# Reading the interface between a minibinder and molybdopterin synthase

The starting design is a 65-residue minibinder with three helices, modelled against the molybdopterin synthase catalytic subunit of *Candidatus* Methylacidithermus pantelleriae.

Starting design: QKFDVEEAKFLAKEMLKKTKNPEKIELYLQQLDIFDEMEKKGEKGFDSPLYKELIKVIKELKKIQ

Target: MGRILTQRDGPMEISVRLTSHPLESWELSFPLDGSSGVVLVFYGVVRREEQNHWIEALHYEAYETMAKEELFRICQELGKRYPCQRVEVVHRVGKVPVGEASLGIRVFARHRSEALGLLTELVDRLKERVPIWKAPCTINNS

Folding the sequences together gives this model.
Amino acid sequence: MGRILTQRDGPMEISVRLTSHPLESWELSFPLDGSSGVVLVFYGVVRREEQNHWIEALHYEAYETMAKEELFRICQELGKRYPCQRVEVVHRVGKVPVGEASLGIRVFARHRSEALGLLTELVDRLKERVPIWKAPCTINNS
Amino acid sequence: QKFDVEEAKFLAKEMLKKTKNPEKIELYLQQLDIFDEMEKKGEKGFDSPLYKELIKVIKELKKIQ
């Protein structure tokens, strides 16, 4: 049987974290192992204007164990639809100053179509279902 | 899979101390009622009807930003 073995992949690799610290810079470590044709990096960054107000920071609260598990479940669901190789999600909790990233997502895939599809739906579902939310202004809470 | 209801109740109570917005207050109170029911029934799974109700309340909370 000289047939090429189909890559009956195991499930997509998933890494989910919540952290109170600034997000690490995701620099590409070279060389990759040759199995990925696409790496996407997405940062949600805190902007100066929020709902027509000038802010200095956002404060994120989370039900942490619930948020991590819900994110993991969302990634599992999307991995069944989008055959990506790995997704990494990190969300900040606590105070995040303007100009800093509150959310980082990195996706590894063979081709761009599944990576872009997964990223788009992941962000939408995170906003819809994950118990991480913006708390009132940073006065006396930090 | 189950989640830490006590962690969530603690946070919801802390948020009630900080928020003055009546719509947010109501939503945190609804969450506390759901958490109490989860404890009473031992129903803490991510596929449970109570969890689905909780997510709807949190979704409404996120809109008030």

All three binder helices reach the target. Binder residues A8, L11, Q31, F35 and I58 gather around target Y63, while F3, F46, Y51 and L54 meet target M66, and L11, Y28 and L61 meet target W133. Salt bridges join binder D47 to target R73 and binder K59 to target E128.

All structures and outcomes here come from comparing computed models, with nothing measured. Each mutant is made from the best design so far, the incumbent, and judged against it.

## 1. D47E

What happens when an aspartate in the loop before helix 3 is lengthened to glutamate?

Prediction: D47E is tolerated, ranking about level with the starting design, which remains the incumbent. Both acids form a salt bridge with target R73, so this pairing seems able to accommodate an extra methylene group without profiting from it.

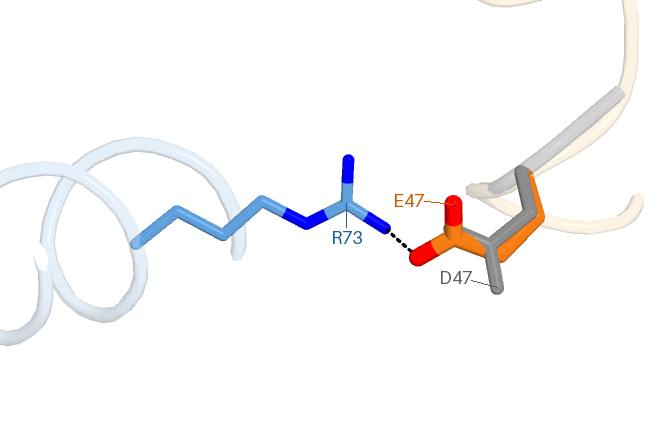
D47E beside target R73, with the old binder laid onto the new pose, the old side chain in gray, the new one in orange and the target residue in blue. Dashes in these pictures mark polar contacts in a single prediction; the description keeps to bonds found in a majority of the models.

## 2. L54F

How does the design respond to an aromatic ring in place of this helix 3 leucine?

Prediction: L54F ranks better and becomes the incumbent. Leucine rests against target M66, whereas phenylalanine reaches both M66 and Y63, suggesting that the broader ring fills this nonpolar patch more completely. Elsewhere, binder F3, M15 and Q31 gain packing against target T65, W133 and Y63, respectively, although binder E7 loses a hydrogen bond to T65.

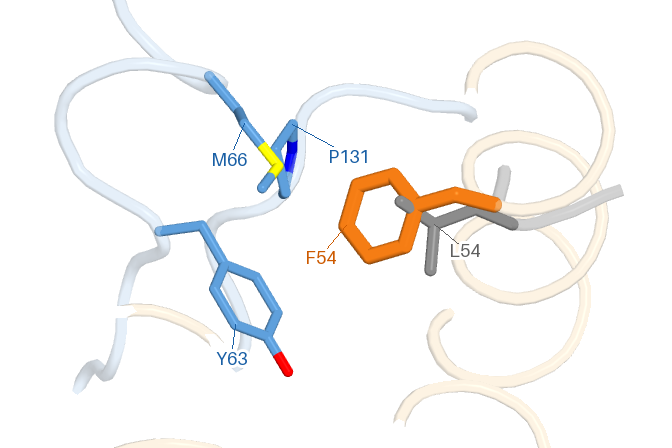
L54F with target Y63, M66 and P131.

## 3. Y28R

What follows if a helix 2 tyrosine becomes arginine?

Prediction: Y28R is highly damaging to the modelled interface and is dropped. Tyrosine both lies against target W133 and hydrogen-bonds to it. The mutant has no reliable placement, so its contacts are unknown. Arginine can donate hydrogen bonds, but its flexible, charged chain is probably a poor substitute for a ring beside tryptophan.

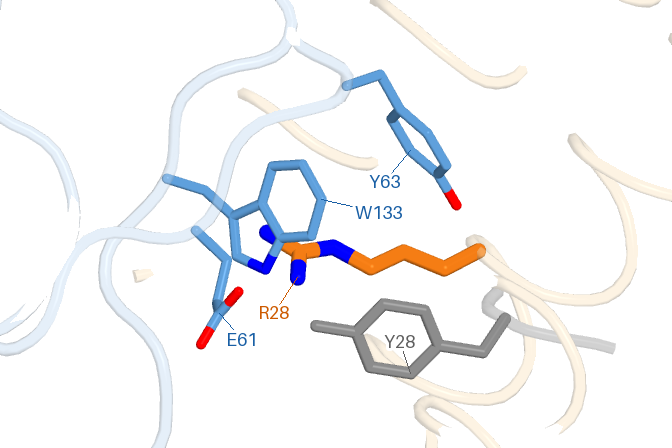
Y28R laid onto the earlier design's pose, with target E61, Y63 and W133.

## 4. I58V

What is the effect of trimming one carbon from this helix 3 isoleucine?

Prediction: I58V is expected to bind much more weakly, so isoleucine stays. It contacts target Y63 and P131; valine keeps P131 and picks up R129 and W133, but loses Y63. Other packing shifts too, with binder Y51 leaving target M66. The full reach of isoleucine appears to matter, however conservative the exchange looks.

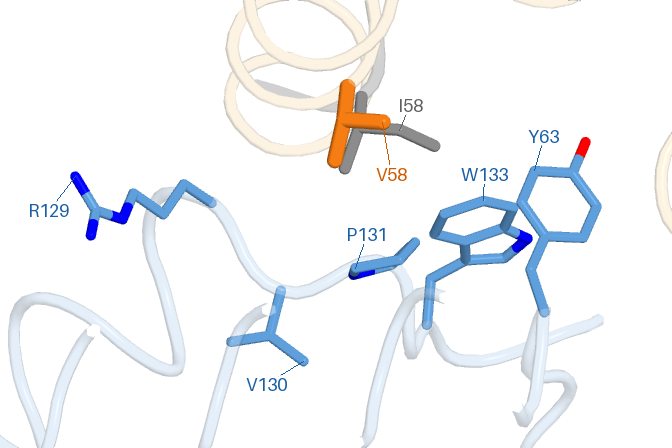
I58V among target Y63, R129, V130, P131 and W133.

## 5. L61E

How does glutamate compare with leucine near the end of helix 3?

Prediction: L61E ranks far worse and is set aside. Like leucine, glutamate lies against target W133, and it even adds a hydrogen bond to it. However, binder Y28 loses its own bond to W133, and binder K59 loses its salt bridge with target E128. The new bond probably cannot repay these losses and the cost of drawing a charge partly out of water.

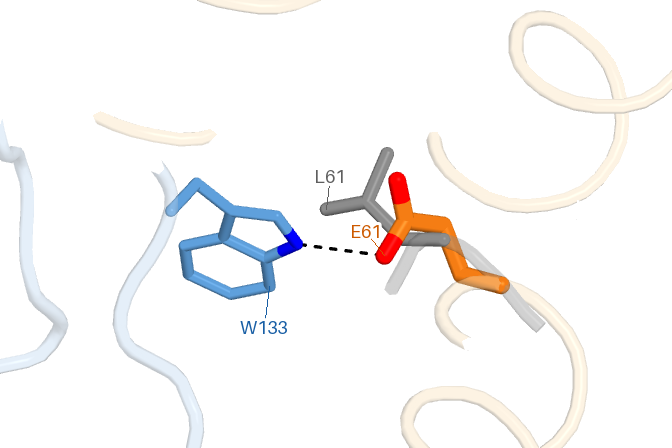
L61E next to target W133.

## 6. F54N

What if the recently introduced phenylalanine becomes asparagine?

Prediction: With F54N the modelled interface deteriorates sharply, and F54 is retained. The ring spans target Y63 and M66, while the small polar amide only grazes M66. Binder Y28 also loses its hydrogen bond to target W133. Taken together, leucine, phenylalanine and asparagine suggest that this position rewards nonpolar bulk.

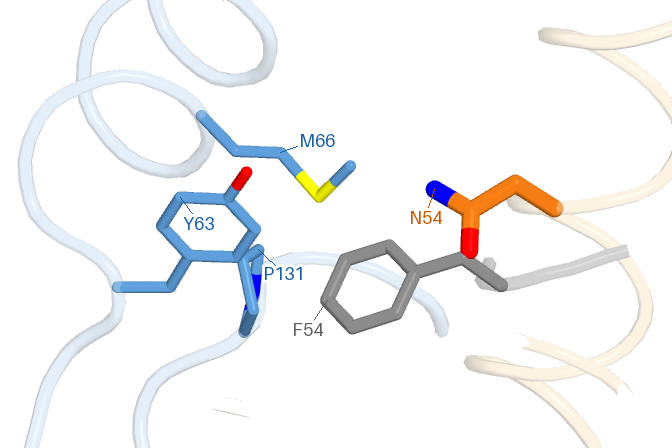
F54N with target Y63, M66 and P131.

## 7. F35M

How does methionine fare in place of this helix 2 phenylalanine?

Prediction: F35M greatly diminishes predicted binding and is not kept. In the incumbent, F35 sits against target Y63 and M66; with methionine, no convincing arrangement of the complex emerges. Both side chains are hydrophobic, so the flat, rigid shape of the ring may be what counts.

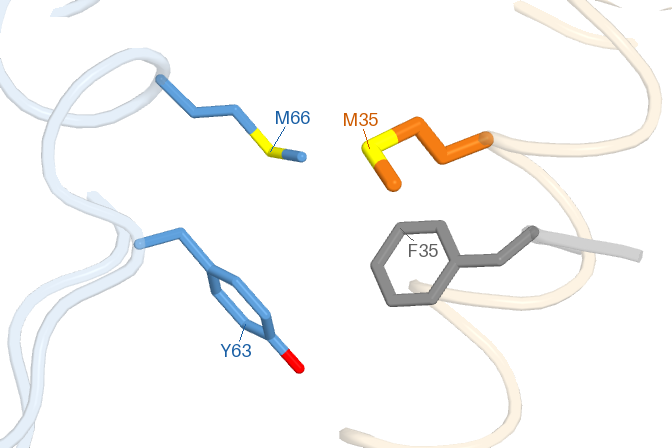
F35M overlaid on the earlier design's pose, beside target Y63 and M66.

## 8. I58T

Back on helix 3, what does threonine do at position 58?

Prediction: I58T ranks far worse, leaving the incumbent in place. Threonine holds on to target P131 but loses Y63, and binder Y51 again parts from target M66. Since valine shares these losses, shortening is a likelier common cause than the added hydroxyl.

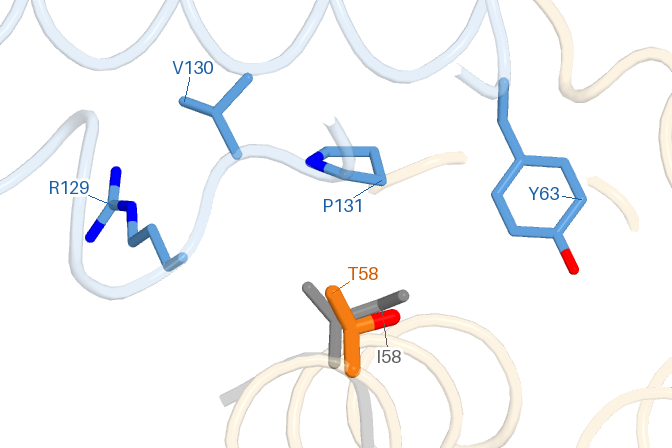
I58T among target Y63, R129, V130 and P131.

## 9. L11E

What comes of exchanging a helix 1 leucine for an acid?

Prediction: L11E is expected to bind more weakly and is discarded. Leucine touches target Y63 and W133. In the mutant the binder shifts, and glutamate gives up W133, lying along target Y63, T65 and M66 and hydrogen-bonding to the backbone of E64, T65 and M66. Binder D4 also ends up near the like charge of target E69. That repulsion and the lost packing may outweigh the new bonds.

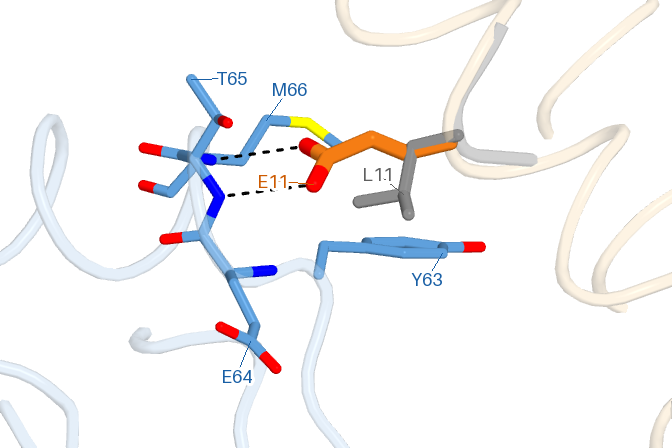
L11E with target Y63, E64, T65 and M66, the old binder laid onto the new pose.

## 10. K2L

What happens when a lysine in the N-terminal loop becomes leucine?

Prediction: K2L is tolerated, with about the same rank, and the incumbent stands. Lysine only brushes target T65, and leucine finds no lasting partner. Although binder M15 loses its contact with target W133, position 2 itself seems to contribute little.

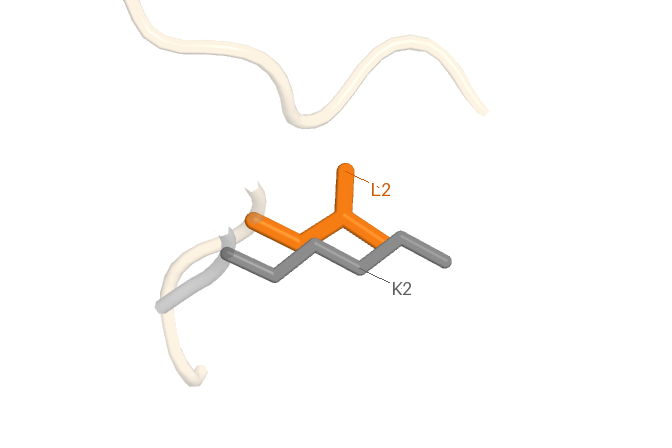
K2L, with no target residue close enough to be drawn.

## 11. I58K

How does a long, positively charged side chain behave at position 58?

Prediction: I58K is severely damaging in the model, so I58 remains. Isoleucine's contacts with target Y63 and P131 give way to a complex too uncertain to interpret. Lysine has length to spare but is unbranched and charged. All three replacements fit the inference that this spot needs both the right shape and nonpolar character.

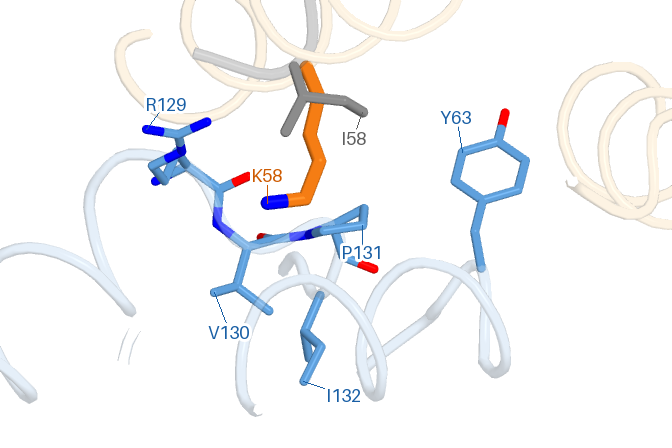
I58K laid onto the earlier design's pose, among target Y63, R129, V130, P131 and I132.

## 12. Q31R

What if one polar residue replaces another on helix 2, arginine for glutamine?

Prediction: Q31R ranks far worse and goes no further. Glutamine nestles against target Y63 and hydrogen-bonds to it, whereas the mutant cannot be placed with confidence. With so many binder residues around Y63, there may be no room for a longer, charged group.

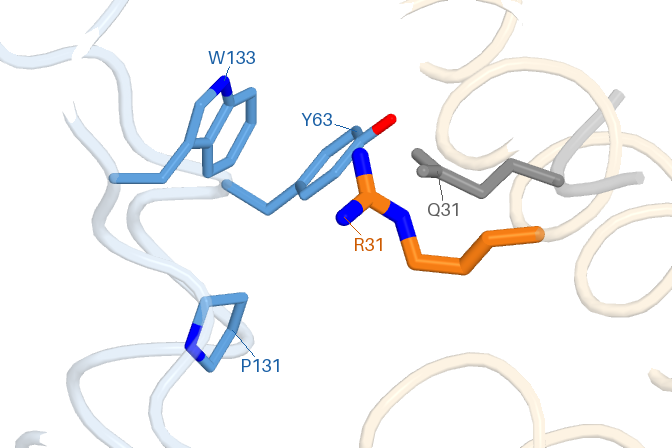
Q31R overlaid on the earlier design's pose, with target Y63, P131 and W133.

## 13. F46P

What does proline do in place of phenylalanine in the loop before helix 3?

Prediction: F46P is expected to diminish binding greatly and is not adopted. F46 covers target M66 and E69 with its side chain and hydrogen-bonds to target R73 through its backbone. The mutant yields no dependable pose. Proline removes the aromatic ring and restricts the backbone, and either change could be responsible.

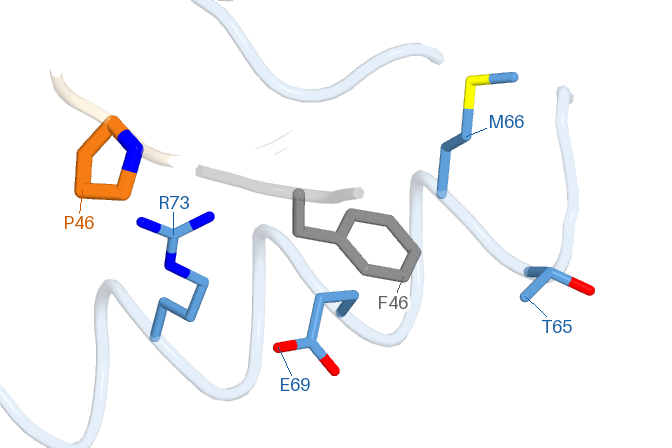
F46P laid onto the earlier design's pose, near target T65, M66, E69 and R73.

## 14. K62V

How does valine compare with this lysine late in helix 3?

Prediction: Under K62V the modelled interface deteriorates badly, and lysine is kept. It runs along target K127 through V130 and hydrogen-bonds to the backbone of V130 and I132. Where the mutant would sit is unclear, but valine's short side chain cannot donate to backbone carbonyls, which plausibly explains the loss.

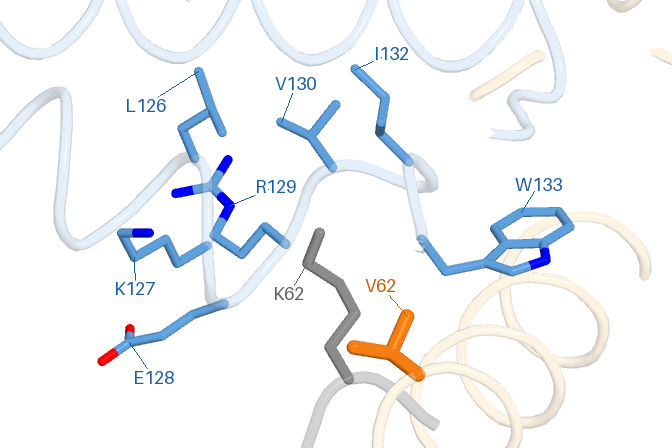
K62V with target L126 through V130, I132 and W133.

## 15. A12V

What is the result of enlarging a helix 1 alanine to valine?

Prediction: A12V ranks far worse, so the incumbent carries on. Alanine makes only glancing contact with target Y63, and the mutant has no well-defined pose, so contacts alone do not explain the result. Valine may crowd a tight space or disturb the helix, which it favors less than alanine does.

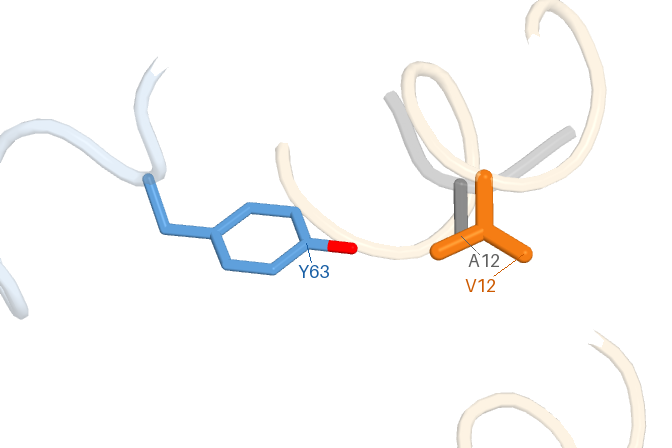
A12V beside target Y63.

## 16. Q65H

What happens if the C-terminal glutamine becomes histidine?

Prediction: Q65H is tolerated, ranking about the same without displacing the incumbent. Either residue touches target Q51 and hydrogen-bonds to it, so the imidazole appears to do the same job as the amide.

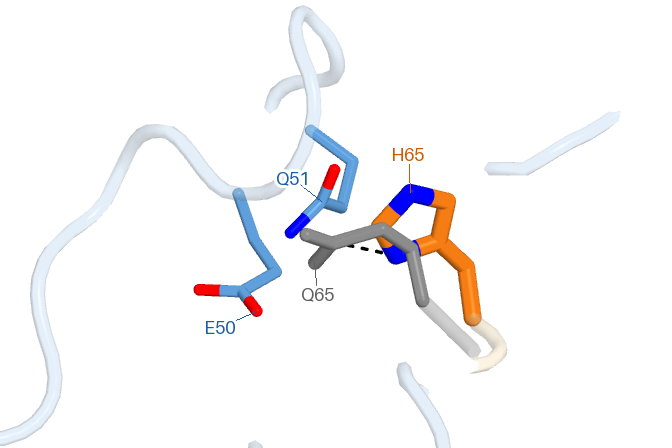
Q65H near target E50 and Q51.

## 17. A12E

How does glutamate fare at position 12 of helix 1?

Prediction: A12E is expected to bind far more weakly, and alanine stays. Its light touch on target Y63 is again replaced by an uncertain complex. Glutamate generally suits helices and differs chemically from valine, so lack of space is the simplest inference that covers both mutations.

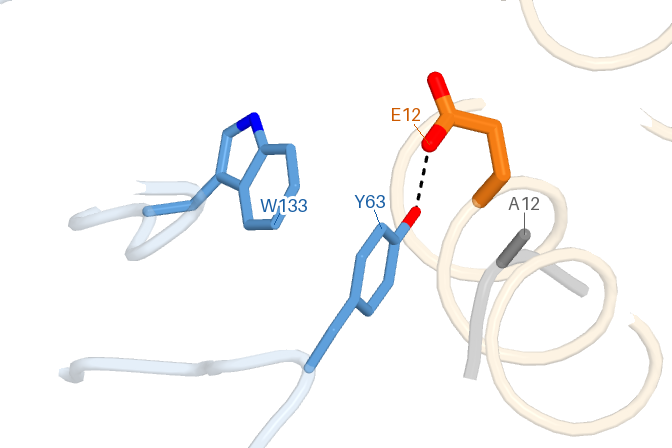
A12E with target Y63 and W133.

## 18. K18R

What follows from exchanging lysine for arginine on helix 1?

Prediction: K18R boosts predicted binding and becomes the incumbent. Lysine scarcely reaches target E61, while arginine forms a salt bridge with it. The charge is unchanged, so the gain probably comes from arginine's longer reach and its flat guanidinium group, which pairs well with a carboxylate.

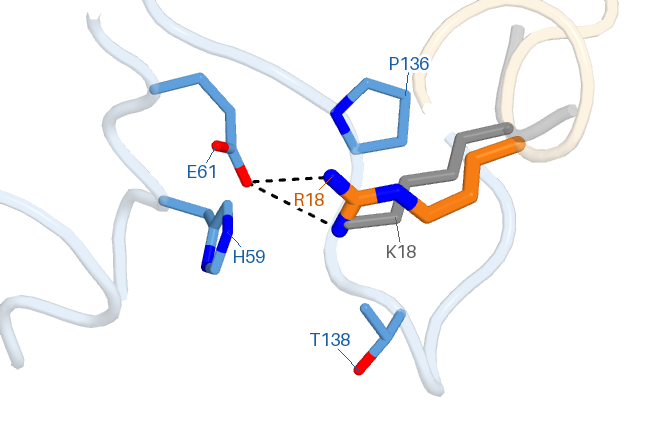
K18R with target H59, E61, P136 and T138.

## What this target wants from a binder

The best design carries L54F and K18R, and it ranks far better than the start, with a confidently predicted interface.

Final design: QKFDVEEAKFLAKEMLKRTKNPEKIELYLQQLDIFDEMEKKGEKGFDSPLYKEFIKVIKELKKIQ

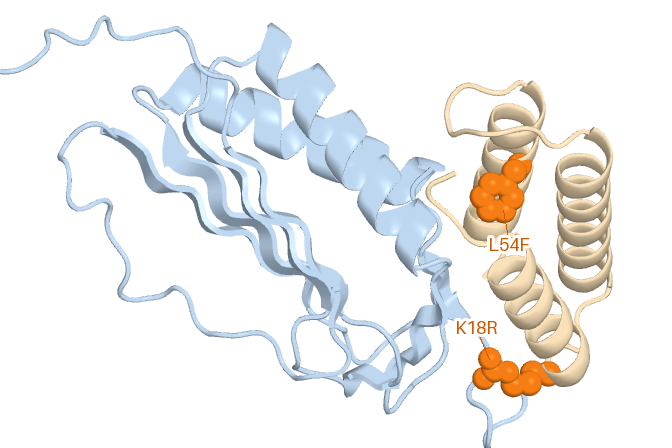
The whole final complex, with the target in pale blue, the binder in pale orange and the side chains changed by L54F and K18R as orange spheres.

The predictions favor a closely fitted, largely nonpolar surface over target Y63, M66, P131 and W133. On the binder, that means aromatic rings at 28, 35, 46 and 54, leucines at 11 and 61, isoleucine at 58 and a small alanine at 12. They also favor polar groups that just reach their partners: binder Q31 to target Y63, binder K62 to the backbone of target V130 and I132, and binder R18 to target E61. Binder positions 2, 47 and 65 each accept the one alternative tried.

The changes to avoid, according to the models, are new charges in the packed core, smaller side chains at 54 or 58, larger ones at 12, replacing the aromatic rings with nonaromatic groups, and removing the long hydrogen-bond donor at 62.